Editing a minibinder against a YdeI/OmpD-associated protein

The starting design was an 80-residue helical minibinder that lay against its target mainly through its third helix and the following loop. The target was a Bacillales protein annotated as bacteriocin-protection, YdeI or OmpD-associated, possibly a single domain of it.

Target sequence: MKFSRMVKLDDIYIIVGLKQQTVRKKSTASSQRVKDYIDDIPKIEEDLADVPKELAFYQSLTSGYKKDWARYVYSAKQEATREKRRQEMKEILSLGFKTKELYRQGK

Starting binder: NLILLLKIIIKQLYKKNKGNISPEIIIIIIIKYAGGSQKTTRRIFIQVLDELRSDEEYSDIPYAGDEDSFRRDYNRVINQ

Co-folded model of the target and the binder:
Amino acid sequence: MKFSRMVKLDDIYIIVGLKQQTVRKKSTASSQRVKDYIDDIPKIEEDLADVPKELAFYQSLTSGYKKDWARYVYSAKQEATREKRRQEMKEILSLGFKTKELYRQGK
Amino acid sequence: NLILLLKIIIKQLYKKNKGNISPEIIIIIIIKYAGGSQKTTRRIFIQVLDELRSDEEYSDIPYAGDEDSFRRDYNRVINQ
């Protein structure tokens, strides 16, 4: 069964059938109960210090993209994995793509 | 234009929910207005979210566009 309830979007109602299963409370998916990696953004900027063009591009991104890159690198627990992801990030940013998925679609 | 319609709906829901929207809700909206396979839904998801998240106001809308994360979210939607 795809949905247990129908909600009219033109009446500005929320699709209520998923709220109780996907989010424990009204806390936002972007906020309090999930690590958002905002404190790792300075680490990403340090990681890009040797590639100034890519650093400038990263700094031009909106905050969500910055946090996504920080999550991609620093959610890895092994340093070898982090270093592999740093090199991927440098390559992708050098080509002007905001995310790994945009890069994979653009190639 | 479908992409424009989807952006309008997602922005309105995001604002109404005080900056809170889940990937599953976004997928439901895309399926409702576009109908389609997982691959098609994912392509639309990525395009819509890239356009939305280029604006700082909507930058925190969750973006789990990688194939594995999207498949899990899509399957949760389809299997409800």

Binder R53 lay against target G64 and Y65 and paired with D68, while binder D50 engaged target Y65, K98 and L102. Nearby, binder I46 rested on target L102 and Q105, and binder R42 paired with E101. The loop ran along target T62, S63, G64 and K67, and the second helix touched target L18.

All structures and effects described here came from computation, with no assay behind them. Each round was compared with the parent sequence, the best design up to that point.

Round 1. Y63N had a positive predicted effect and became the parent sequence. The binder's loop tyrosine had leaned on target T99, whereas the asparagine sat against target D68 and hydrogen-bonded to it. As the pose shifted, binder S59 traded a hydrogen bond to target T62 for one to S63. A small amide may have suited this acidic spot better than a bulky ring.

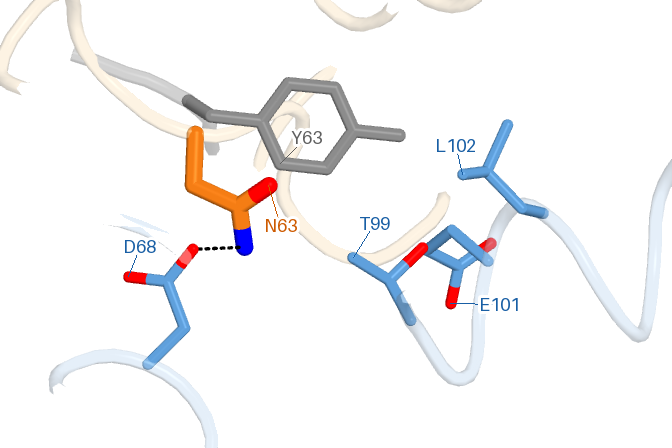
Y63N with target D68, T99, E101 and L102, showing the old side chain in gray, the new one in orange and target residues in blue. Dashes in these pictures mark polar contacts in a single prediction; the discussion ignores those that don't recur across predictions.

Round 2. For L5I/R53Q, the predicted effect was strongly negative. No reliable pose emerged. Binder L5 had made no lasting contact, but R53 had hydrogen-bonded to target T62 and G64, lain against Y65 and formed a salt bridge with D68. Glutamine is shorter and uncharged, making R53Q the likelier cause, though it was not tested alone.

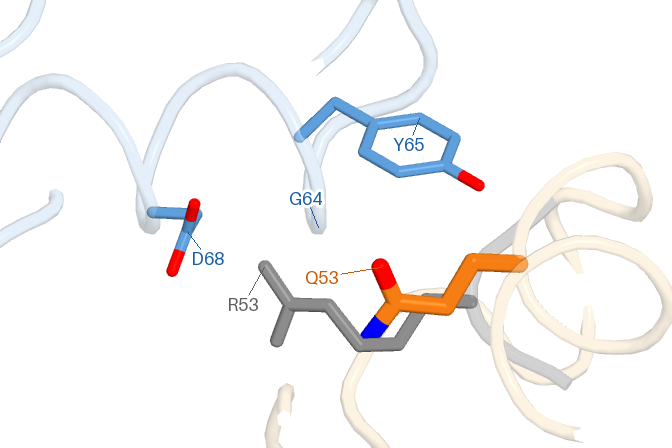
R53Q with target G64, Y65 and D68.

Round 3. K32R/L49F came out negative in the prediction. In the binder's second helix, R32 only grazed target D11 and I15, while in the third, F49 settled against target Y65, which leucine had just brushed. The pose moved, adding hydrogen bonds elsewhere but breaking the salt bridge from binder R42 to target E101. The extra aromatic contact brought no net benefit, perhaps because the ring was awkward to accommodate.

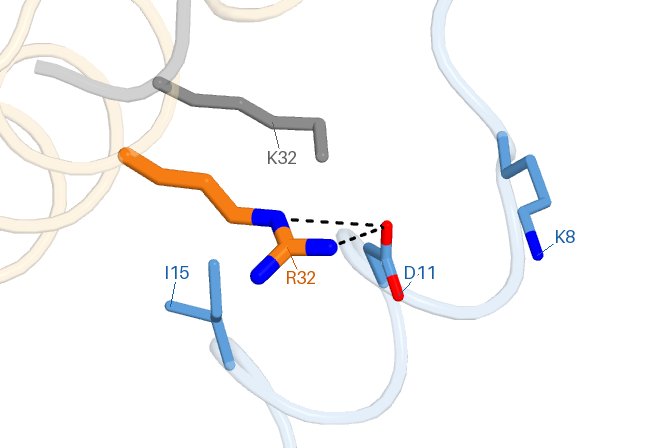
K32R with target K8, D11 and I15.

Round 4. The predicted effect of I46Y/D50Y was strongly negative. Binder Y46 spread across target E101 and Q105. Binder Y50 lay on target K98 and L102 and made a backbone hydrogen bond to Y65, but the aspartate's salt bridge to K98 was gone. Losing that charge pair and crowding two rings onto one helix face were both plausible causes.

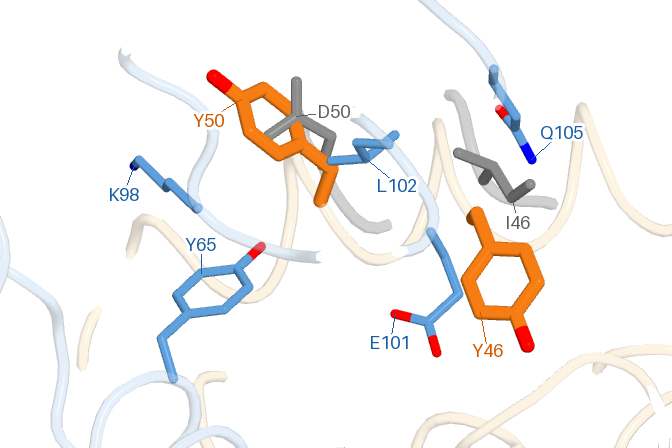
I46Y and D50Y with target Y65, K98, E101, L102 and Q105.

Round 5. N63G/G65E was neutral in the prediction, so the parent sequence stood. Binder G63 gave up the hydrogen bond to target D68, and binder E65, like the glycine before it, only skimmed target E101. Unless the edits offset each other, that bond was dispensable, and round 1 may have owed as much to removing the tyrosine.

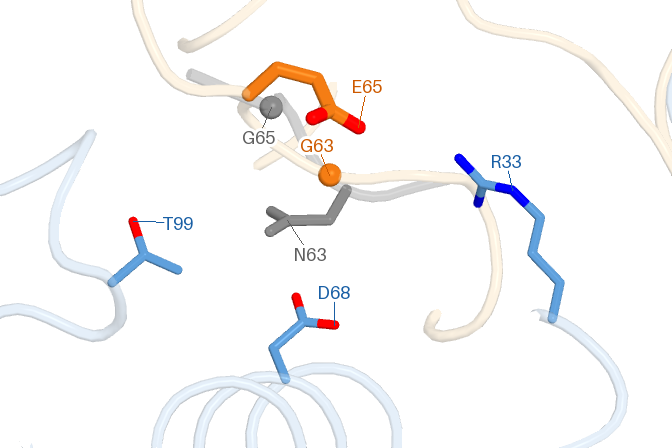
N63G and G65E with target R33, D68 and T99.

Round 6. With L5V/R43H, the predicted effect was negligible, and neither edit was kept. Binder position 5 still had no stable contact, and H43 in the third helix only just reached target Q105. Both sites appeared peripheral.

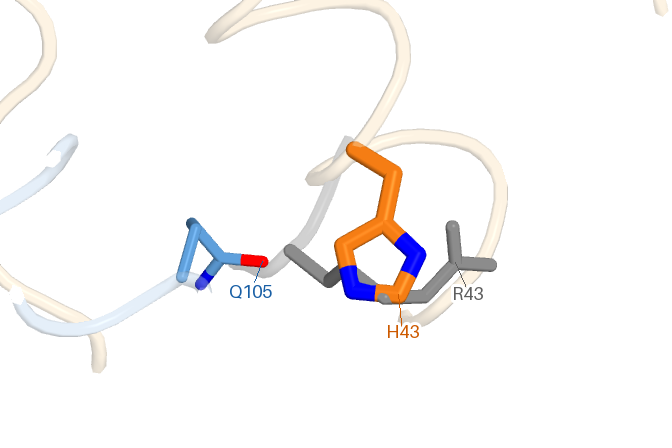
R43H with target Q105.

Round 7. R43T/E56T had a strongly negative predicted effect. The complex could not be modelled with confidence. Binder R43 had held no persistent contact, whereas E56 in the loop had lain against target T62 and S63, hydrogen-bonding to the serine's side chain and backbone. Threonine lacks that reach and carboxylate, which pointed toward E56T, although it could also have unsettled the helix at position 43.

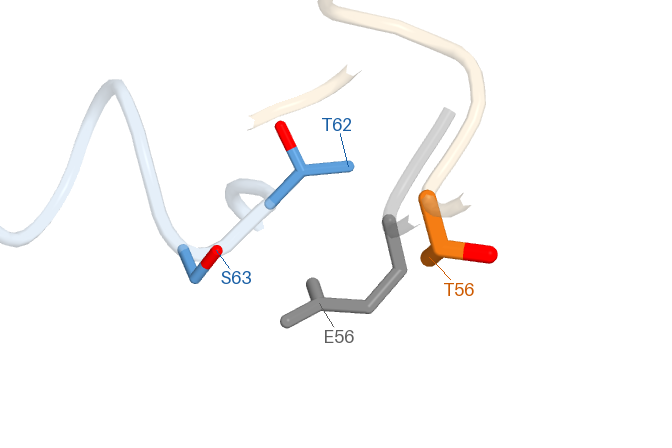
E56T with target T62 and S63.

Round 8. The prediction for K32L/E56D was negative. Binder L32 made only glancing contact with target I12. Binder D56 held on to target T62 and the S63 backbone but lost the bond to the serine's side chain, and binder D50 came away from target L102. With the same charge on a shorter arm, the result suggested that length mattered at position 56, though K32L may have contributed.

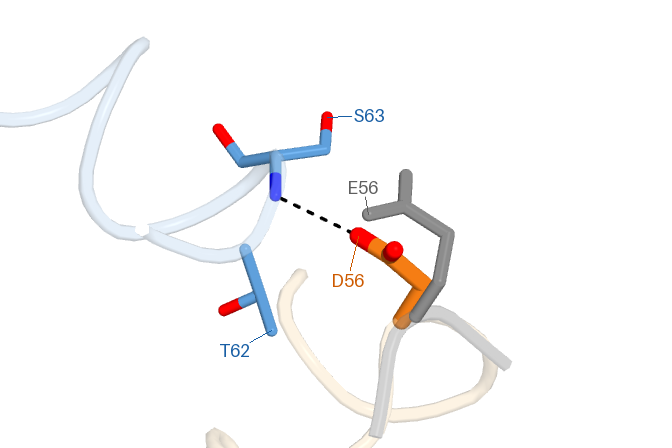
E56D with target T62 and S63.

Round 9. For S59H/E67A, the predicted effect was sharply negative. Binder H59 pressed against target S63 and G64, keeping the bond to the G64 backbone but losing the one to S63. Binder A67, in the fourth helix, gave up only a marginal contact with target E101. The pose shifted, possibly because the ring was too large for a closely fitted loop.

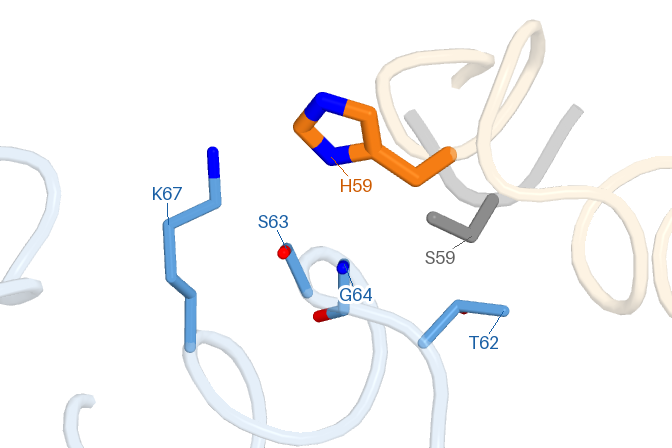
S59H with target T62, S63, G64 and K67.

Round 10. Q12I/I46L gave a positive predicted effect, and both edits entered the parent sequence. Binder position 12, in the first helix, lost a faint contact with target L9, while L46 rested on target Q105 as isoleucine had. In the shifted pose, binder R42 lost its salt bridge to target E101, and binder D66 moved up against that like-charged residue. These contacts did not explain the gain, though leucine is generally the better helix former.

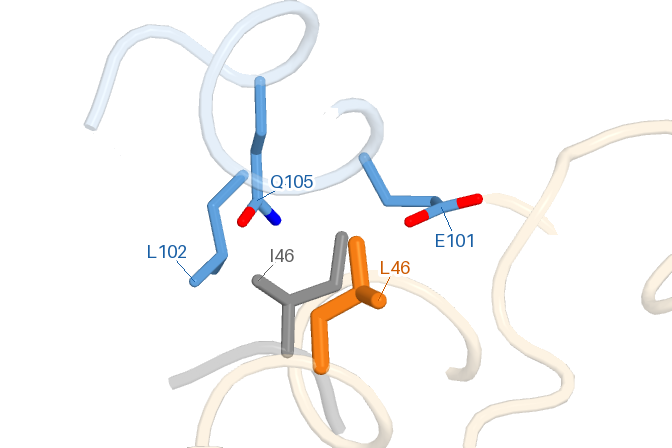
I46L with target E101, L102 and Q105.

Round 11. On its own, D60Y was negative in the prediction. The binder's loop aspartate had formed a salt bridge with target K67; tyrosine instead lay across target I38, S63 and K67. The pose moved, and binder N63 lost its bond to target D68. Broader packing apparently could not replace a complementary charge.

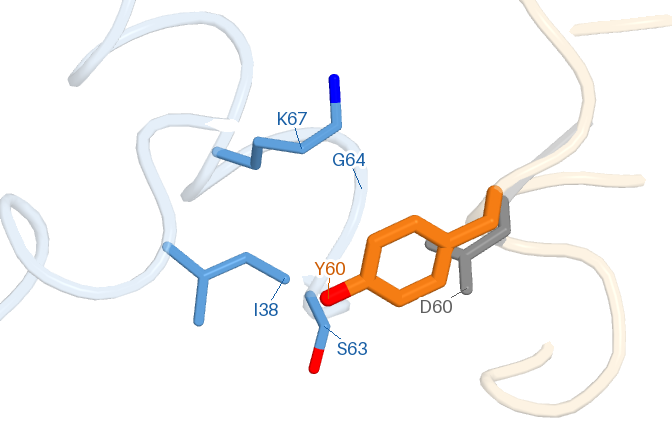
D60Y with target I38, S63, G64 and K67.

Round 12. The predicted effect of R53Y/N63Y was severely negative. No dependable pose was found. The edits removed both binder side chains that had bonded to target D68. Since the starting design had docked with Y63, the loss of R53 and its positive charge was the more probable cause.

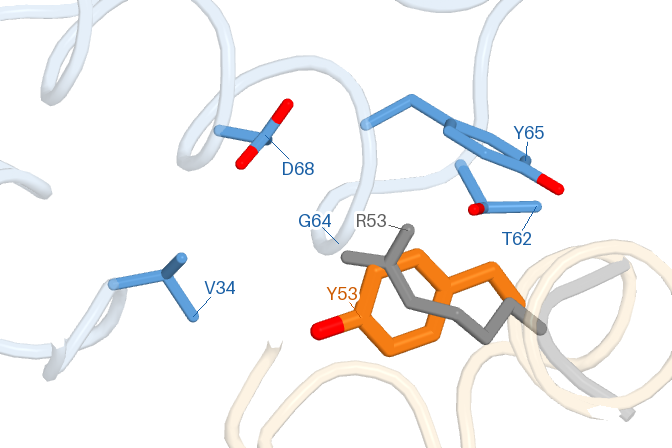
R53Y with target V34, T62, G64, Y65 and D68.

Round 13. K18E/L49T was positive in the prediction and was carried forward as the parent sequence. Binder position 18, in a loop, stayed free of lasting contacts, and T49 brushed target Y65 much as leucine had. The pose readjusted so that binder I25 met target K19, binder L46 reached target L102, and binder D66 withdrew from target E101. Better packing and less repulsion could account for the gain, but neither edit could be credited alone.

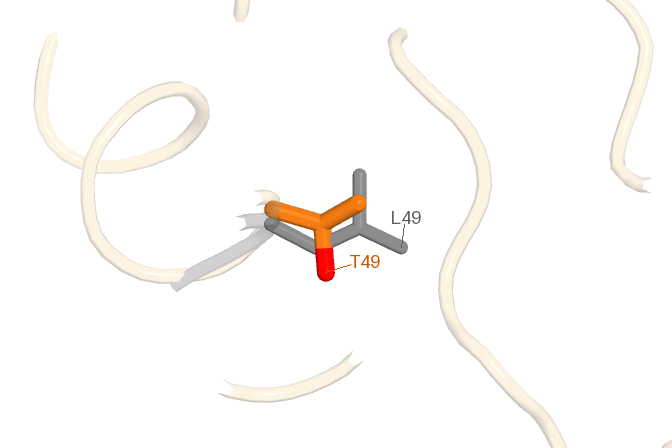
L49T, with no target residue close enough to be drawn.

Round 14. S59D had a strongly negative predicted effect. The binder no longer took up a convincing pose. Its serine had hydrogen-bonded to target S63, and aspartate added bulk and a charge close to binder E56 and D60. Taken with round 9, this suggested a site suited to a small, neutral hydroxyl.

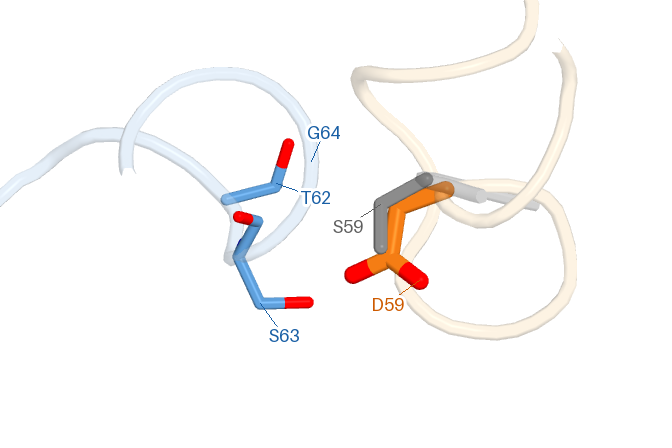
S59D, laid onto the earlier design's pose, with target T62, S63 and G64.

Round 15. For L46Q/R53L, the prediction was heavily negative. The placement of the binder was again uncertain. Its L46 had covered target L102 and Q105, a contact less suited to polar glutamine, and leucine at 53 could not reproduce arginine's salt bridge with target D68. All variants lacking R53 had lost the pose, although each carried a second edit.

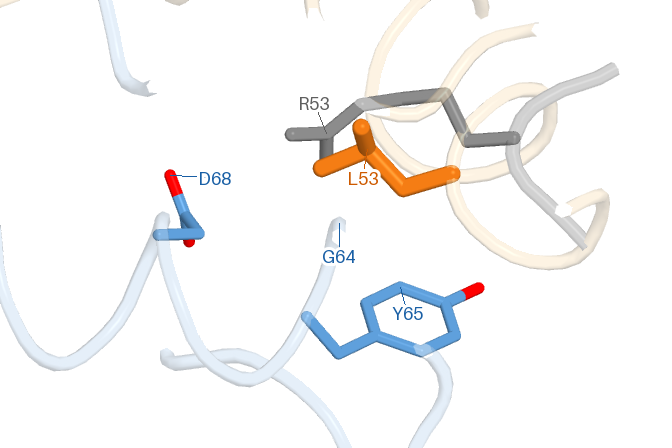
R53L with target G64, Y65 and D68.

Round 16. I28K left the prediction essentially unchanged and was not retained. The isoleucine in the binder's second helix had lightly touched target I15 and L18, and lysine made no stable contact. Binder D50 also lost its backbone hydrogen bond to target Y65. Position 28 seemed to contribute little.

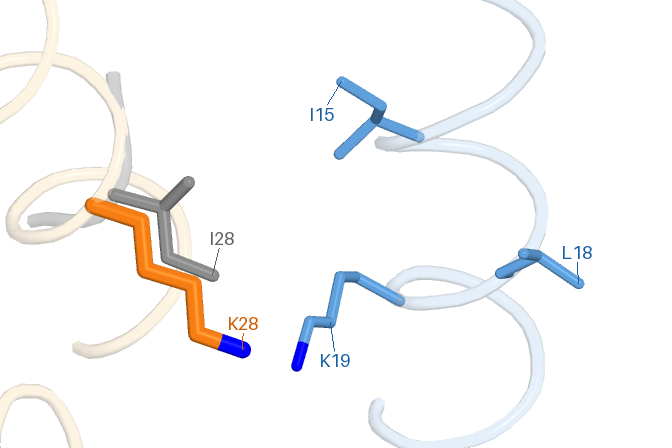
I28K with target I15, L18 and K19.

The best design came from round 13 and carried Q12I/K18E/I46L/L49T/Y63N. It was predicted to be far better than the start, with a confidently modelled interface.

Final binder: NLILLLKIIIKILYKKNEGNISPEIIIIIIIKYAGGSQKTTRRIFLQVTDELRSDEEYSDIPNAGDEDSFRRDYNRVINQ

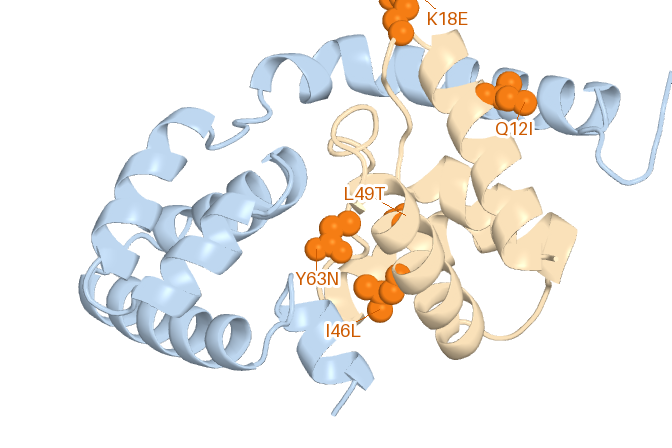
The whole final complex, with the target in pale blue, the binder in pale orange and side chains that differ from the start as orange spheres.

Against this target, the predictions favored a polar core on the binder's third helix and following loop, though much of the evidence came from paired edits. That meant arginine at 53 to span target T62, G64, Y65 and D68, aspartate at 50 for target Y65 and K98, and an aliphatic residue such as leucine at 46 for target L102 and Q105. In the loop, they favored a full-length glutamate at 56 and a small serine at 59 against target S63, and aspartate at 60 opposite target K67. Asparagine outperformed tyrosine at 63, where glycine was also tolerated.

The final model had a second patch, largely untested by edits. Binder L13, I25 and I29 covered target I15, V16, L18 and K19, while binder E24 and K32 paired with target K26 and D11, respectively. The predictions argued against replacing R53, shortening E56, enlarging or charging S59, and trading the salt bridges of D50 or D60 for aromatic bulk.